# Fitting an antibody to an XRE family regulator

The target is an XRE family transcriptional regulator from Microbacteriaceae, possibly a single domain of it.

Target sequence: MPEPSSEASRILGDRLRRRRRQLSLNQEAVAHRAGLNVSNYARIERGHGNPTFHTLIRLAAVLGLEPGELMSGFSAEHLPEPRGGPETVLIRRLR

The binder is an antibody Fv, numbered sequentially along each chain rather than by an antibody convention.

Starting design: VH: QVQLVQSGAEVKKPGASVKVSCKAFGYTFTDYEIHWVRQAPGQGLEWVGWIDPKDGLSRYAQKFQGRVTMTRDTSISTAYMELSRLRSDDTAVYYCARFVDGEIENYFDYWGQGTMVTVSS VL: DIQMTQSPSSVSASVGDRVTIACQASQSIRKYLNWYQQRPGKAPQLLIYKASNLASGVPSRFSGSGSGTDFTLTINSLQPEDFATYYCQQAFKMPYTFGGGTKLEIK

Backbone model:
């Protein structure tokens, strides 16, 4: 099985699965209600991919969550380093 | 080499409780749900409920609500089902089974050997 | 709850025969139907999932079909090891429910 795209993608997928199972839903039920095909939703749950902002809002609505609940606790350290190296990730702090 | 190994047979009186264990081998215990299914002698299969070993989330069939508790201990890869206020019609073999929750996969792929629970006066 | 009705409750057949077992759901379960084989004194084993997909290691003489409410398990050219009890199970909506079983006996 392919590894998650990032730590952020893995965490998001876990949150989606946990909430879906709390509601006793299979993946097709969530995908259908969110206007996604099941294969695309399954990839998101496995932590593979980077869903759009609109997709996140739709998923939150289907799962009875505020979008902020899906996004809480993330930071840039949950992302892989960009190709230009670590300095492209952080804005230099000015005091 | 996936294997689920259950605790041994139990004989109980009406009104007692029983706790059955299910130890997992050969896979990452927290990656799969554990479901419990029972089979009364000479009868079919009946779903009792499930637990997610990762965080302990559980759901039970309505007929067992209030009498069953499912727990787990991730340090020893073991799931538990406790059934209280036993009555004679709870006599059954109790199975744990690993549940695969995926895109098209929604099934029990590995089962424990079963635990016979006999409730008699 | 979704009720699953299997027929027949038992069938007698000979090695080499073709056997068909039916399963009916009380409401549409789309293709969320699994088949399990249970040998005497043993736990069930998965045969078919999502109506028609063979589980790993299951011989091709087993096949499943159906959608909605009506499903069929077919065993072509029965072998001695196929004499067991067969259960259908819906995985559409909790509580998951099983058919009453079909006992396949040697003639």
């Amino acid at each position: 099985m392919p590894e998650p795209s990032s730590e952020a993608s893995r965490i998001l997928g876990d949150r989606l699965r946990r909430r879906r199972r709390q509601l006793s839903l299979n993946q097709e039920a969530v995908a259908h209600r969110a206007g996604l095909n099941v294969s695309n939703y399954a990839r998101i749950e496995r932590g593979h991919g980077n869903p759009t902002f609109h997709t996140l809002i739709r998923l939150a609505a289907v799962l009875g969550l505020e979008p902020g609940e899906l996004m809480s606790g993330f930071s840039a350290e949950h992302l892989p380093e960009p190709r230009g190296g670590p300095e492209t990730v952080l804005i230099r702090r000015l005091r | 080499q996936v294997q689920l190994v259950q605790s041994g047979a139990e004989v109980k009186k009406p009104g007692a409780s029983v706790k059955v264990s299910c130890k997992a081998f050969g896979y990452t215990f927290t990656d799969y749900e554990i479901h419990w299914v029972r089979q009364a002698p000479g009868q079919g299969l009946e779903w009792v409920g499930w637990i997610d070993p990762k965080d302990g989330l559980s759901r039970y069939a309505q007929k067992f609500q209030g009498r069953v508790t499912m727990t787990r201990d991730t340090s020893i890869s073991t799931a538990y089902m406790e059934l209280s206020r036993l009555r004679s019609d709870d006599t059954a073999v109790y199975y744990c089974a690993r549940f695969v929750d995926g895109e098209i996969e929604n099934y029990f792929d590995y089962w424990g050997q079963g635990t016979m629970v006999t409730v008699s006066s | 709850d979704i009720q699953m009705t299997q027929s027949p409750s038992s069938v007698s057949a000979s090695v080499g025969d073709r056997v068909t077992i039916a399963c009916q759901a009380s409401q549409s379960i789309r293709k969320y139907l699994n088949w399990y084989q249970q040998r005497p004194g043993k736990a069930p084993q998965l045969l078919i999932y999502k109506a028609s997909n063979l589980a790993s290691g299951v011989p091709s003489r087993f096949s499943g079909s159906g959608s909605g409410t009506d499903f069929t398990l077919t065993i072509n050219s029965l072998q001695p090891e196929d004499f067991a009890t067969y259960y259908c199970q819906q995985a559409f909506k909790m509580p998951y429910t099983f058919g009453g079983g079909t006992k396949l006996e040697i003639k």

The site is mostly helical. It includes an arginine cluster (R17, R18, R20, R21), a polar stretch (Q22, S24, N26, Q27, E28) and a small nonpolar patch (V38, A42). At the start, the heavy chain covers the arginines and the patch, while the light chain meets N26 and E28.

All structures and binding outcomes here are computed predictions, not laboratory measurements. Each variant is built from and compared with the reference, the best design so far.

## CDR-H3 and its surroundings

If variant 1 introduces heavy-chain E103G and light-chain M94I, does binding go down?

Prediction: Yes, it drops sharply. In the reference, heavy-chain E103 lies against target V38, S39 and A42, and its backbone hydrogen-bonds to Q27. Light-chain M94 only grazes target R21 and S24. The variant has no reliable pose. Glycine plausibly removes packing and loosens the loop, though neither mutation is tested alone.

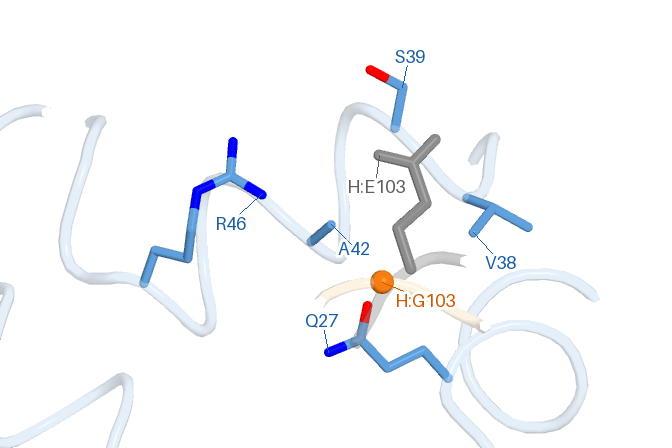
Heavy-chain E103G is laid onto the reference pose near target Q27, V38, S39 and A42, with the old side chain gray, the new residue orange and the target blue. These views use one predicted model apiece and draw its polar contacts as dashes; the description keeps to bonds found in a majority of the models.

Variant 2 combines heavy-chain D52E, D101A and E103H with light-chain Y32N. What happens to binding?

Prediction: It decreases greatly. In the reference, heavy-chain D52 forms a salt bridge with target R17, and heavy-chain D101 pairs with R17 and R20. Light-chain Y32 rests on target N26 and E28, hydrogen-bonding to the latter. The variant cannot be placed with confidence, so lost charge, a lost aromatic ring and altered packing at heavy-chain 103 all remain possible causes.

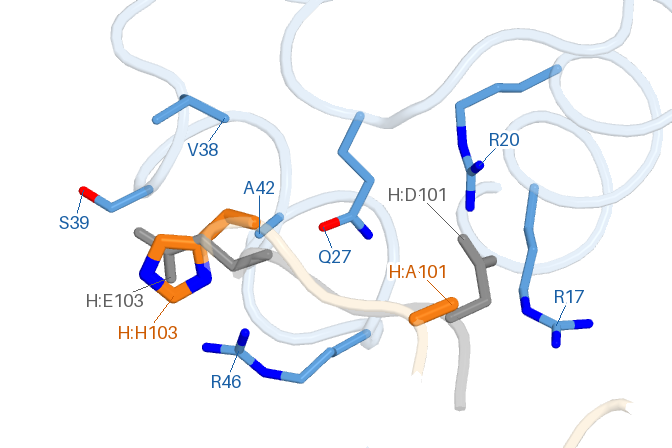
Heavy-chain E103H and D101A are shown with target R17, R20, Q27, V38 and A42.

Should variant 3, with heavy-chain G102L and E103G, be a priority to make?

Prediction: No, binding falls steeply. Heavy-chain G102 only brushes target Q27 in the reference, but glycine can adopt backbone angles that leucine disfavors. Changing it while removing the neighboring side chain may distort the loop, although no trustworthy pose is available to check.

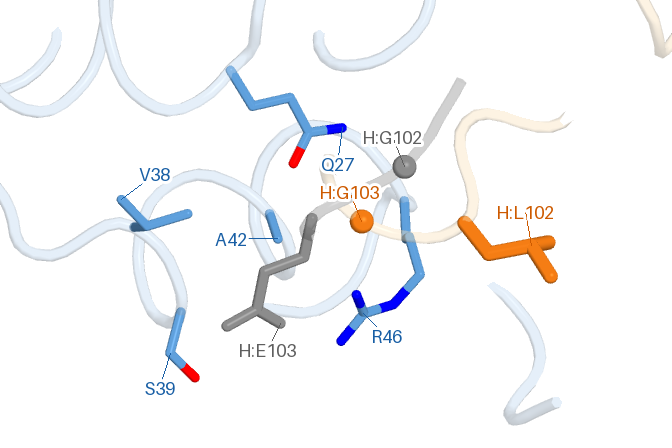
Heavy-chain E103G and G102L are laid onto the reference pose beside target Q27, V38, S39 and A42.

Gain, loss or no change from variant 4, with heavy-chain L57E, G102L and E103G plus light-chain A91G?

Prediction: A large loss. The CDR-H3 mutations of variant 3 recur, now with changes to heavy-chain L57, which leans on target Q22, and light-chain A91, which skims target N26. The additions bring no rescue, and the pose is again uncertain.

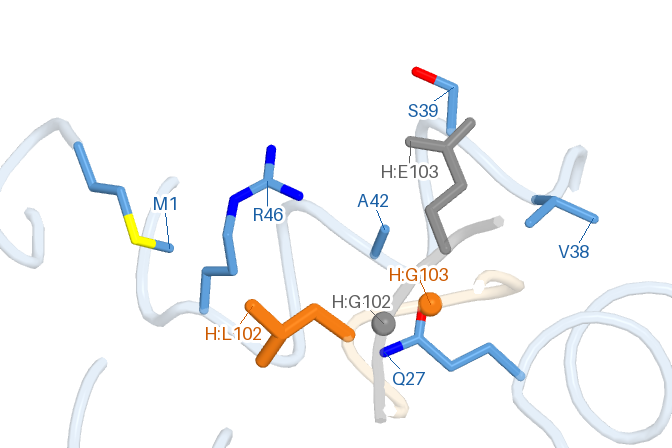
Heavy-chain E103G and G102L are overlaid on the reference pose with target Q27, V38, A42 and R46.

## The heavy chain at the arginine cluster

If variant 5 introduces heavy-chain D55H and light-chain F92T, does binding go down?

Prediction: No, it holds about steady. Heavy-chain H55 gives up the aspartate's salt bridge to target R18, but still lies against that arginine and hydrogen-bonds to D14. Light-chain 92 stays peripheral, while light-chain M94 and Y96 gain hydrogen bonds to target S24 and R21, respectively. These gains may offset the lost charge pair. The starting design remains the reference.

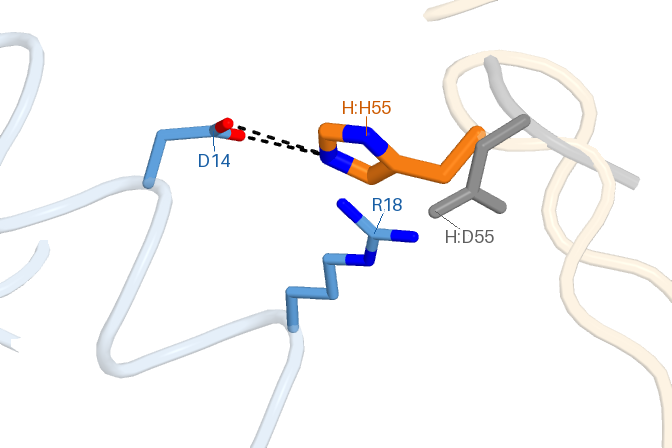
Heavy-chain D55H is shown with target D14 and R18.

Variant 6 carries heavy-chain H35Y and L57Q. What happens to binding?

Prediction: It decreases sharply. Heavy-chain H35 sits just within reach of target R21 in the reference, so a larger tyrosine might crowd that area. Glutamine at heavy-chain 57 may also fit target Q22 less well than leucine does. Without a dependable pose, both explanations are conjecture.

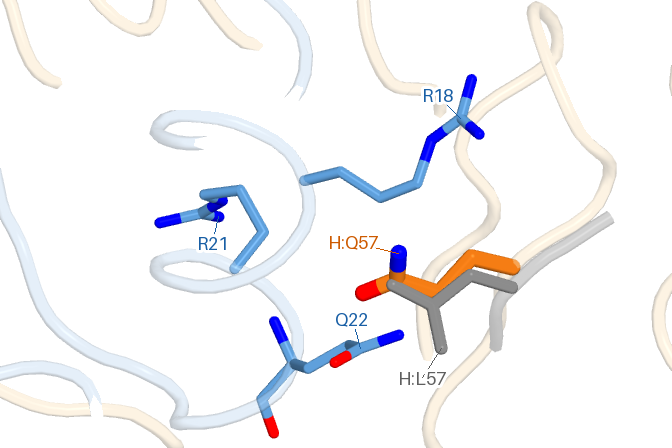
Heavy-chain L57Q is shown with target R18, R21 and Q22.

Does variant 7, with heavy-chain E33W and D101Q, deserve priority?

Prediction: No, binding falls a long way. In the reference, heavy-chain E33 forms salt bridges with target R17 and R21, and heavy-chain D101 with R17 and R20. No convincing complex emerges for the variant. Neutralizing D101 could ease repulsion from target E45, but the lost attraction and the tryptophan's bulk probably outweigh that relief.

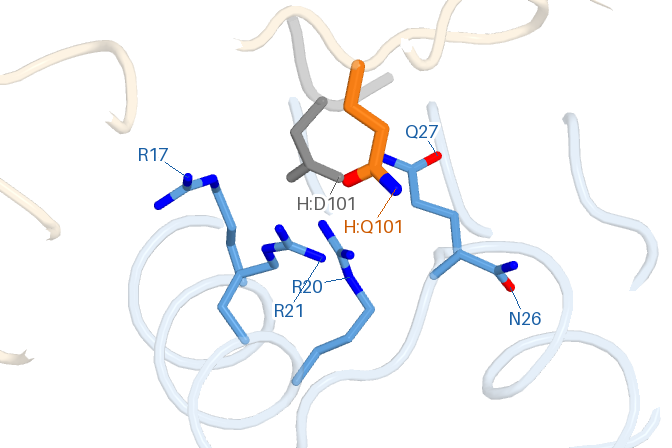
Heavy-chain D101Q is laid onto the reference pose near target R17, R20, R21 and Q27.

## The light chain along the polar stretch

Gain, loss or no change from variant 8, with light-chain R30K and M94E?

Prediction: A gain, and this variant becomes the reference. Light-chain K30 preserves the arginine's salt bridge to target E28. Where methionine made only glancing contact, light-chain E94 forms a salt bridge with target R21 and a hydrogen bond with S24. Heavy-chain R59 also shifts from target Q22 to S24. The new polar contacts make M94E the likelier contributor, but the pair is not separated.

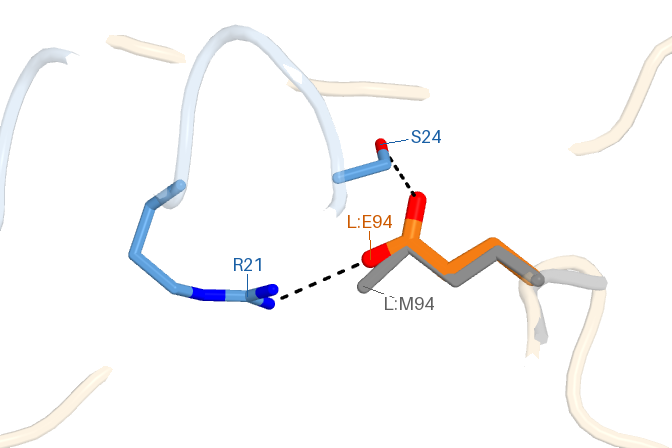
Light-chain M94E is shown with target R21 and S24.

If variant 9 introduces heavy-chain D52N, S58T and I104T with light-chain E94D, does binding go down?

Prediction: No, it stays roughly level, and the reference is kept. The shorter light-chain D94 loses the salt bridge to target R21 but holds S24 through side chain and backbone. None of the mutated heavy-chain residues, even D52, has a steady contact in this reference, and their replacements touch the target lightly at most. Heavy-chain L57 gains packing against target R18 and R21. Either such adjustments compensate, or the S24 hydrogen bond matters more than the salt bridge.

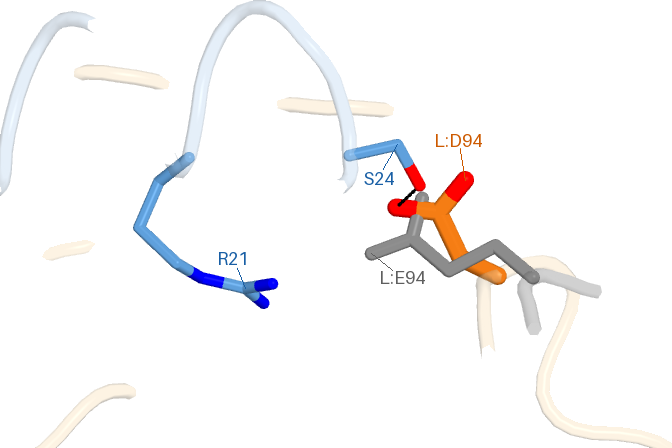
Light-chain E94D is shown with target R21 and S24.

## The CDR-H3 tip and flanking loops

Variant 10 combines heavy-chain E103P and I104T with light-chain A55H and A91S. What happens to binding?

Prediction: It increases, and all four mutations enter the reference. Heavy-chain P103 keeps the packing against target V38 and A42, while the S39 contact and the backbone hydrogen bond to Q27 disappear. Proline's nonpolar ring may suit this patch and stiffen the loop. The other mutated residues make no consistent target contact, though they could act indirectly.

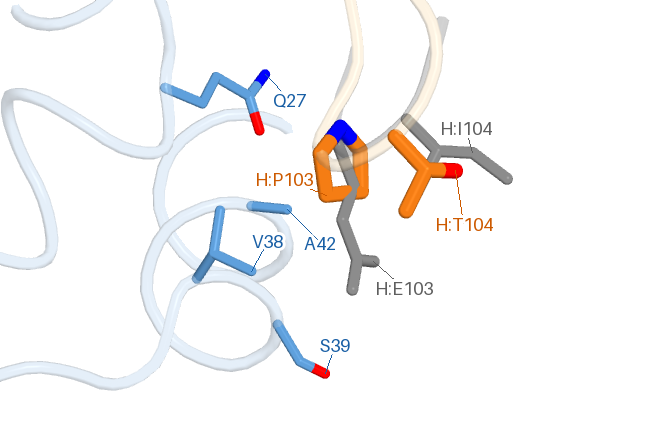
Heavy-chain E103P and I104T are shown with target Q27, V38, S39 and A42.

Should variant 11, with heavy-chain K54S, G102L and P103G plus light-chain Y32W, be prioritized?

Prediction: No, binding falls heavily. Removing heavy-chain K54 sacrifices a salt bridge to target D14, though it also takes a positive charge away from R17. The CDR-H3 tip loses its proline, and tryptophan lacks the hydroxyl that light-chain Y32 can offer target E28. The pose is unresolved, and any of these changes could contribute.

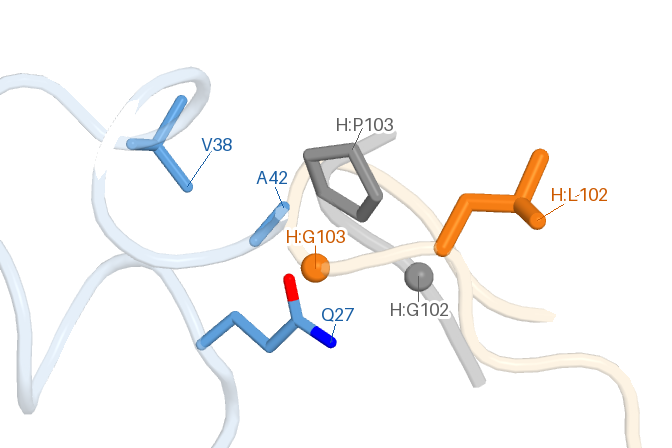
Heavy-chain P103G and G102L are laid onto the reference pose near target Q27, V38 and A42.

Gain, loss or no change from variant 12, with heavy-chain F99Y and G102P plus light-chain Y32M and E94V?

Prediction: A large loss. Heavy-chain F99 and G102 have only marginal contacts in the reference. The light-chain replacements are nonpolar, unable to reproduce the side-chain bonds from Y32 to target E28 or from E94 to target R21 and S24. That may explain the loss, as might a loop bent by proline, but no reliable pose settles it.

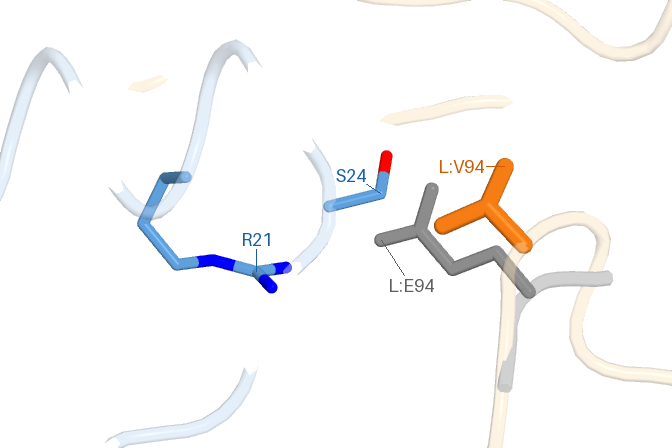
Light-chain E94V is shown with target R21 and S24.

If variant 13 introduces heavy-chain L57F, P103G and E105D with light-chain E94L, does binding go down?

Prediction: Yes, it drops greatly. Heavy-chain G103 lets go of target V38 and A42, merely brushing Q27. Light-chain L94 loses the polar bonds to target R21 and S24. Heavy-chain F57 keeps target Q22 but loses R18, and heavy-chain 105 still lacks a steady contact. Several supports seem to weaken together, despite new contacts to target R21 from heavy-chain F99 and light-chain Y96.

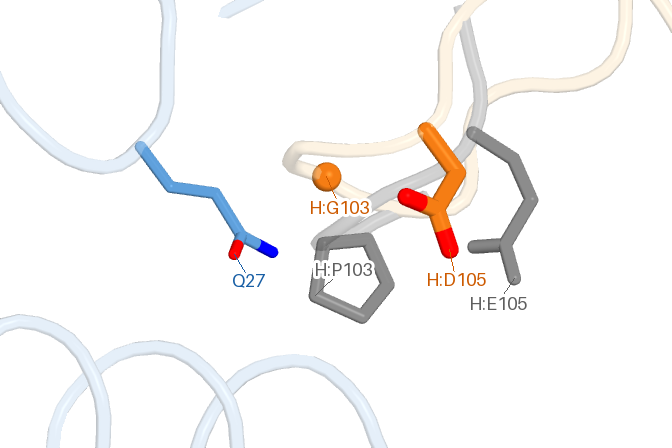
Heavy-chain P103G and E105D are shown with target Q27, with the reference laid onto the variant's pose.

## Around target R17 and R21

Variant 14 carries heavy-chain W50E and P103N. What happens to binding?

Prediction: It decreases steeply. Heavy-chain E50 forms a salt bridge with target R21 in place of the tryptophan's packing. Heavy-chain N103 only skims the target's V38 and A42 patch and its neighbors. An aromatic face can be a good partner for arginine, and the new charge pair apparently cannot repay the packing lost at these positions.

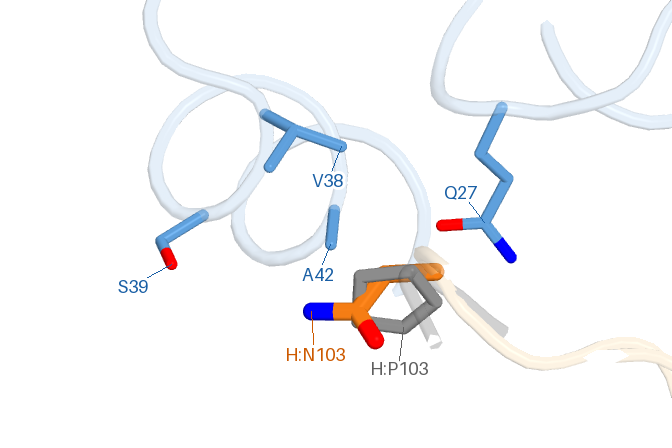
Heavy-chain P103N is shown with target Q27, V38, S39 and A42.

Is variant 15, with heavy-chain E33R and G102A, one to prioritize?

Prediction: No, binding falls sharply. Heavy-chain E33 pairs with target R21 in the reference, so arginine would likely turn attraction into repulsion. Alanine at heavy-chain 102 may also restrict the turn beside target Q27. The variant's placement is too uncertain to distinguish these effects.

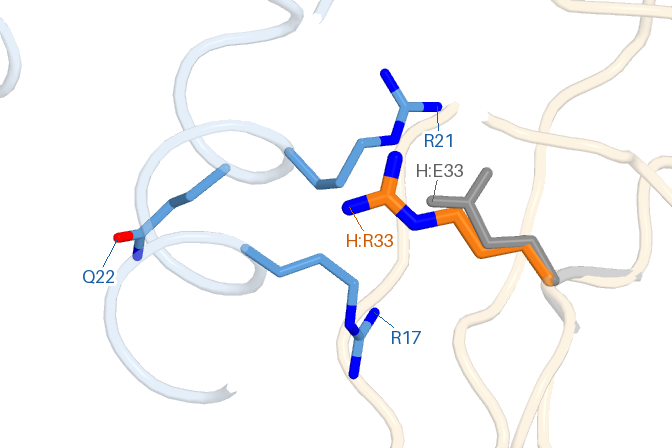
Heavy-chain E33R is laid onto the reference pose near target R17, R21 and Q22.

Gain, loss or no change from variant 16, with heavy-chain D52A and light-chain I29V?

Prediction: A gain, and both mutations are kept. Heavy-chain D52 forms a salt bridge with target R17 in this reference, whereas alanine has no lasting contact. Light-chain 29 has none before or after. The contacts do not explain the improvement, though it suggests that this salt bridge is dispensable.

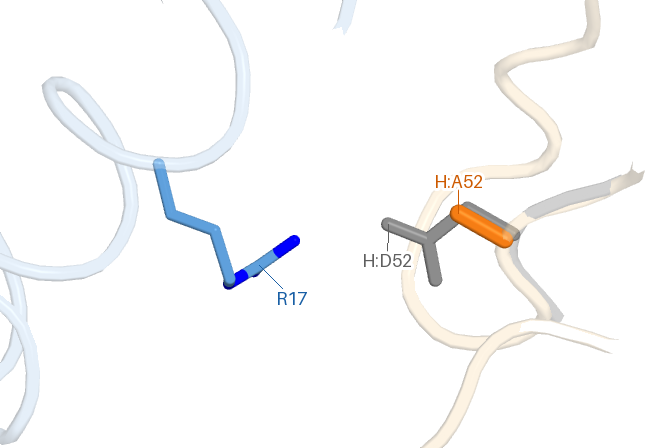
Heavy-chain D52A is shown with target R17.

## The whole interface

Variant 16 is the best design overall, predicted to bind far better than the start. It carries heavy-chain D52A, E103P and I104T, and light-chain I29V, R30K, A55H, A91S and M94E.

Final design: VH: QVQLVQSGAEVKKPGASVKVSCKAFGYTFTDYEIHWVRQAPGQGLEWVGWIAPKDGLSRYAQKFQGRVTMTRDTSISTAYMELSRLRSDDTAVYYCARFVDGPTENYFDYWGQGTMVTVSS VL: DIQMTQSPSSVSASVGDRVTIACQASQSVKKYLNWYQQRPGKAPQLLIYKASNLHSGVPSRFSGSGSGTDFTLTINSLQPEDFATYYCQQSFKEPYTFGGGTKLEIK

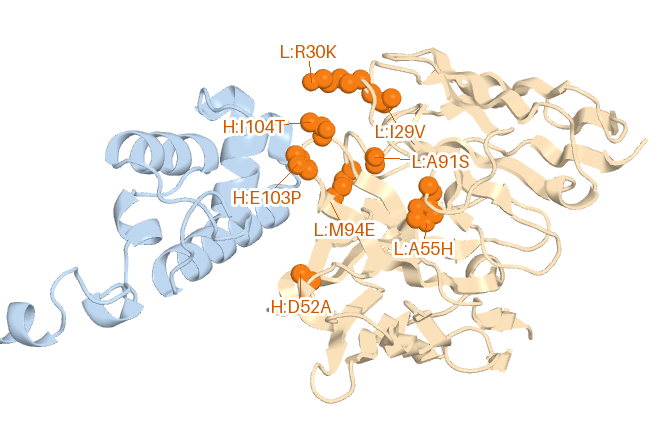
The final complex shows the target in pale blue, the binder in pale orange and side chains that differ from the start as orange spheres.

At the target's arginine cluster, the predictions favor acidic residues supported by packing. Heavy-chain E33 and light-chain E94 pair with R21, heavy-chain D101 with R20, and heavy-chain D55 with R18, while heavy-chain W50 and L57 supply aromatic and aliphatic surfaces. Some acids appear replaceable: alanine at heavy-chain 52 and histidine at heavy-chain 55 are tolerated in the combinations tried.

Along the polar stretch, they favor an acid at light-chain 94 that hydrogen-bonds to target S24, a positive side chain at light-chain 30 for target E28, and tyrosine at light-chain 32 for target N26 and E28. At the nonpolar patch, they favor a close-fitting CDR-H3 tip. In the final model, heavy-chain G102 is retained, P103 rests on target A42 and shares a backbone hydrogen bond with target E28, and heavy-chain T104 covers target V38.

The predictions disfavor variants that put glycine at heavy-chain 103, replace heavy-chain G102 or W50, remove the acids at heavy-chain 33 and 101, replace light-chain Y32, or make light-chain 94 nonpolar. Because every variant changes several residues, these preferences are firmer for the combinations than for any single mutation.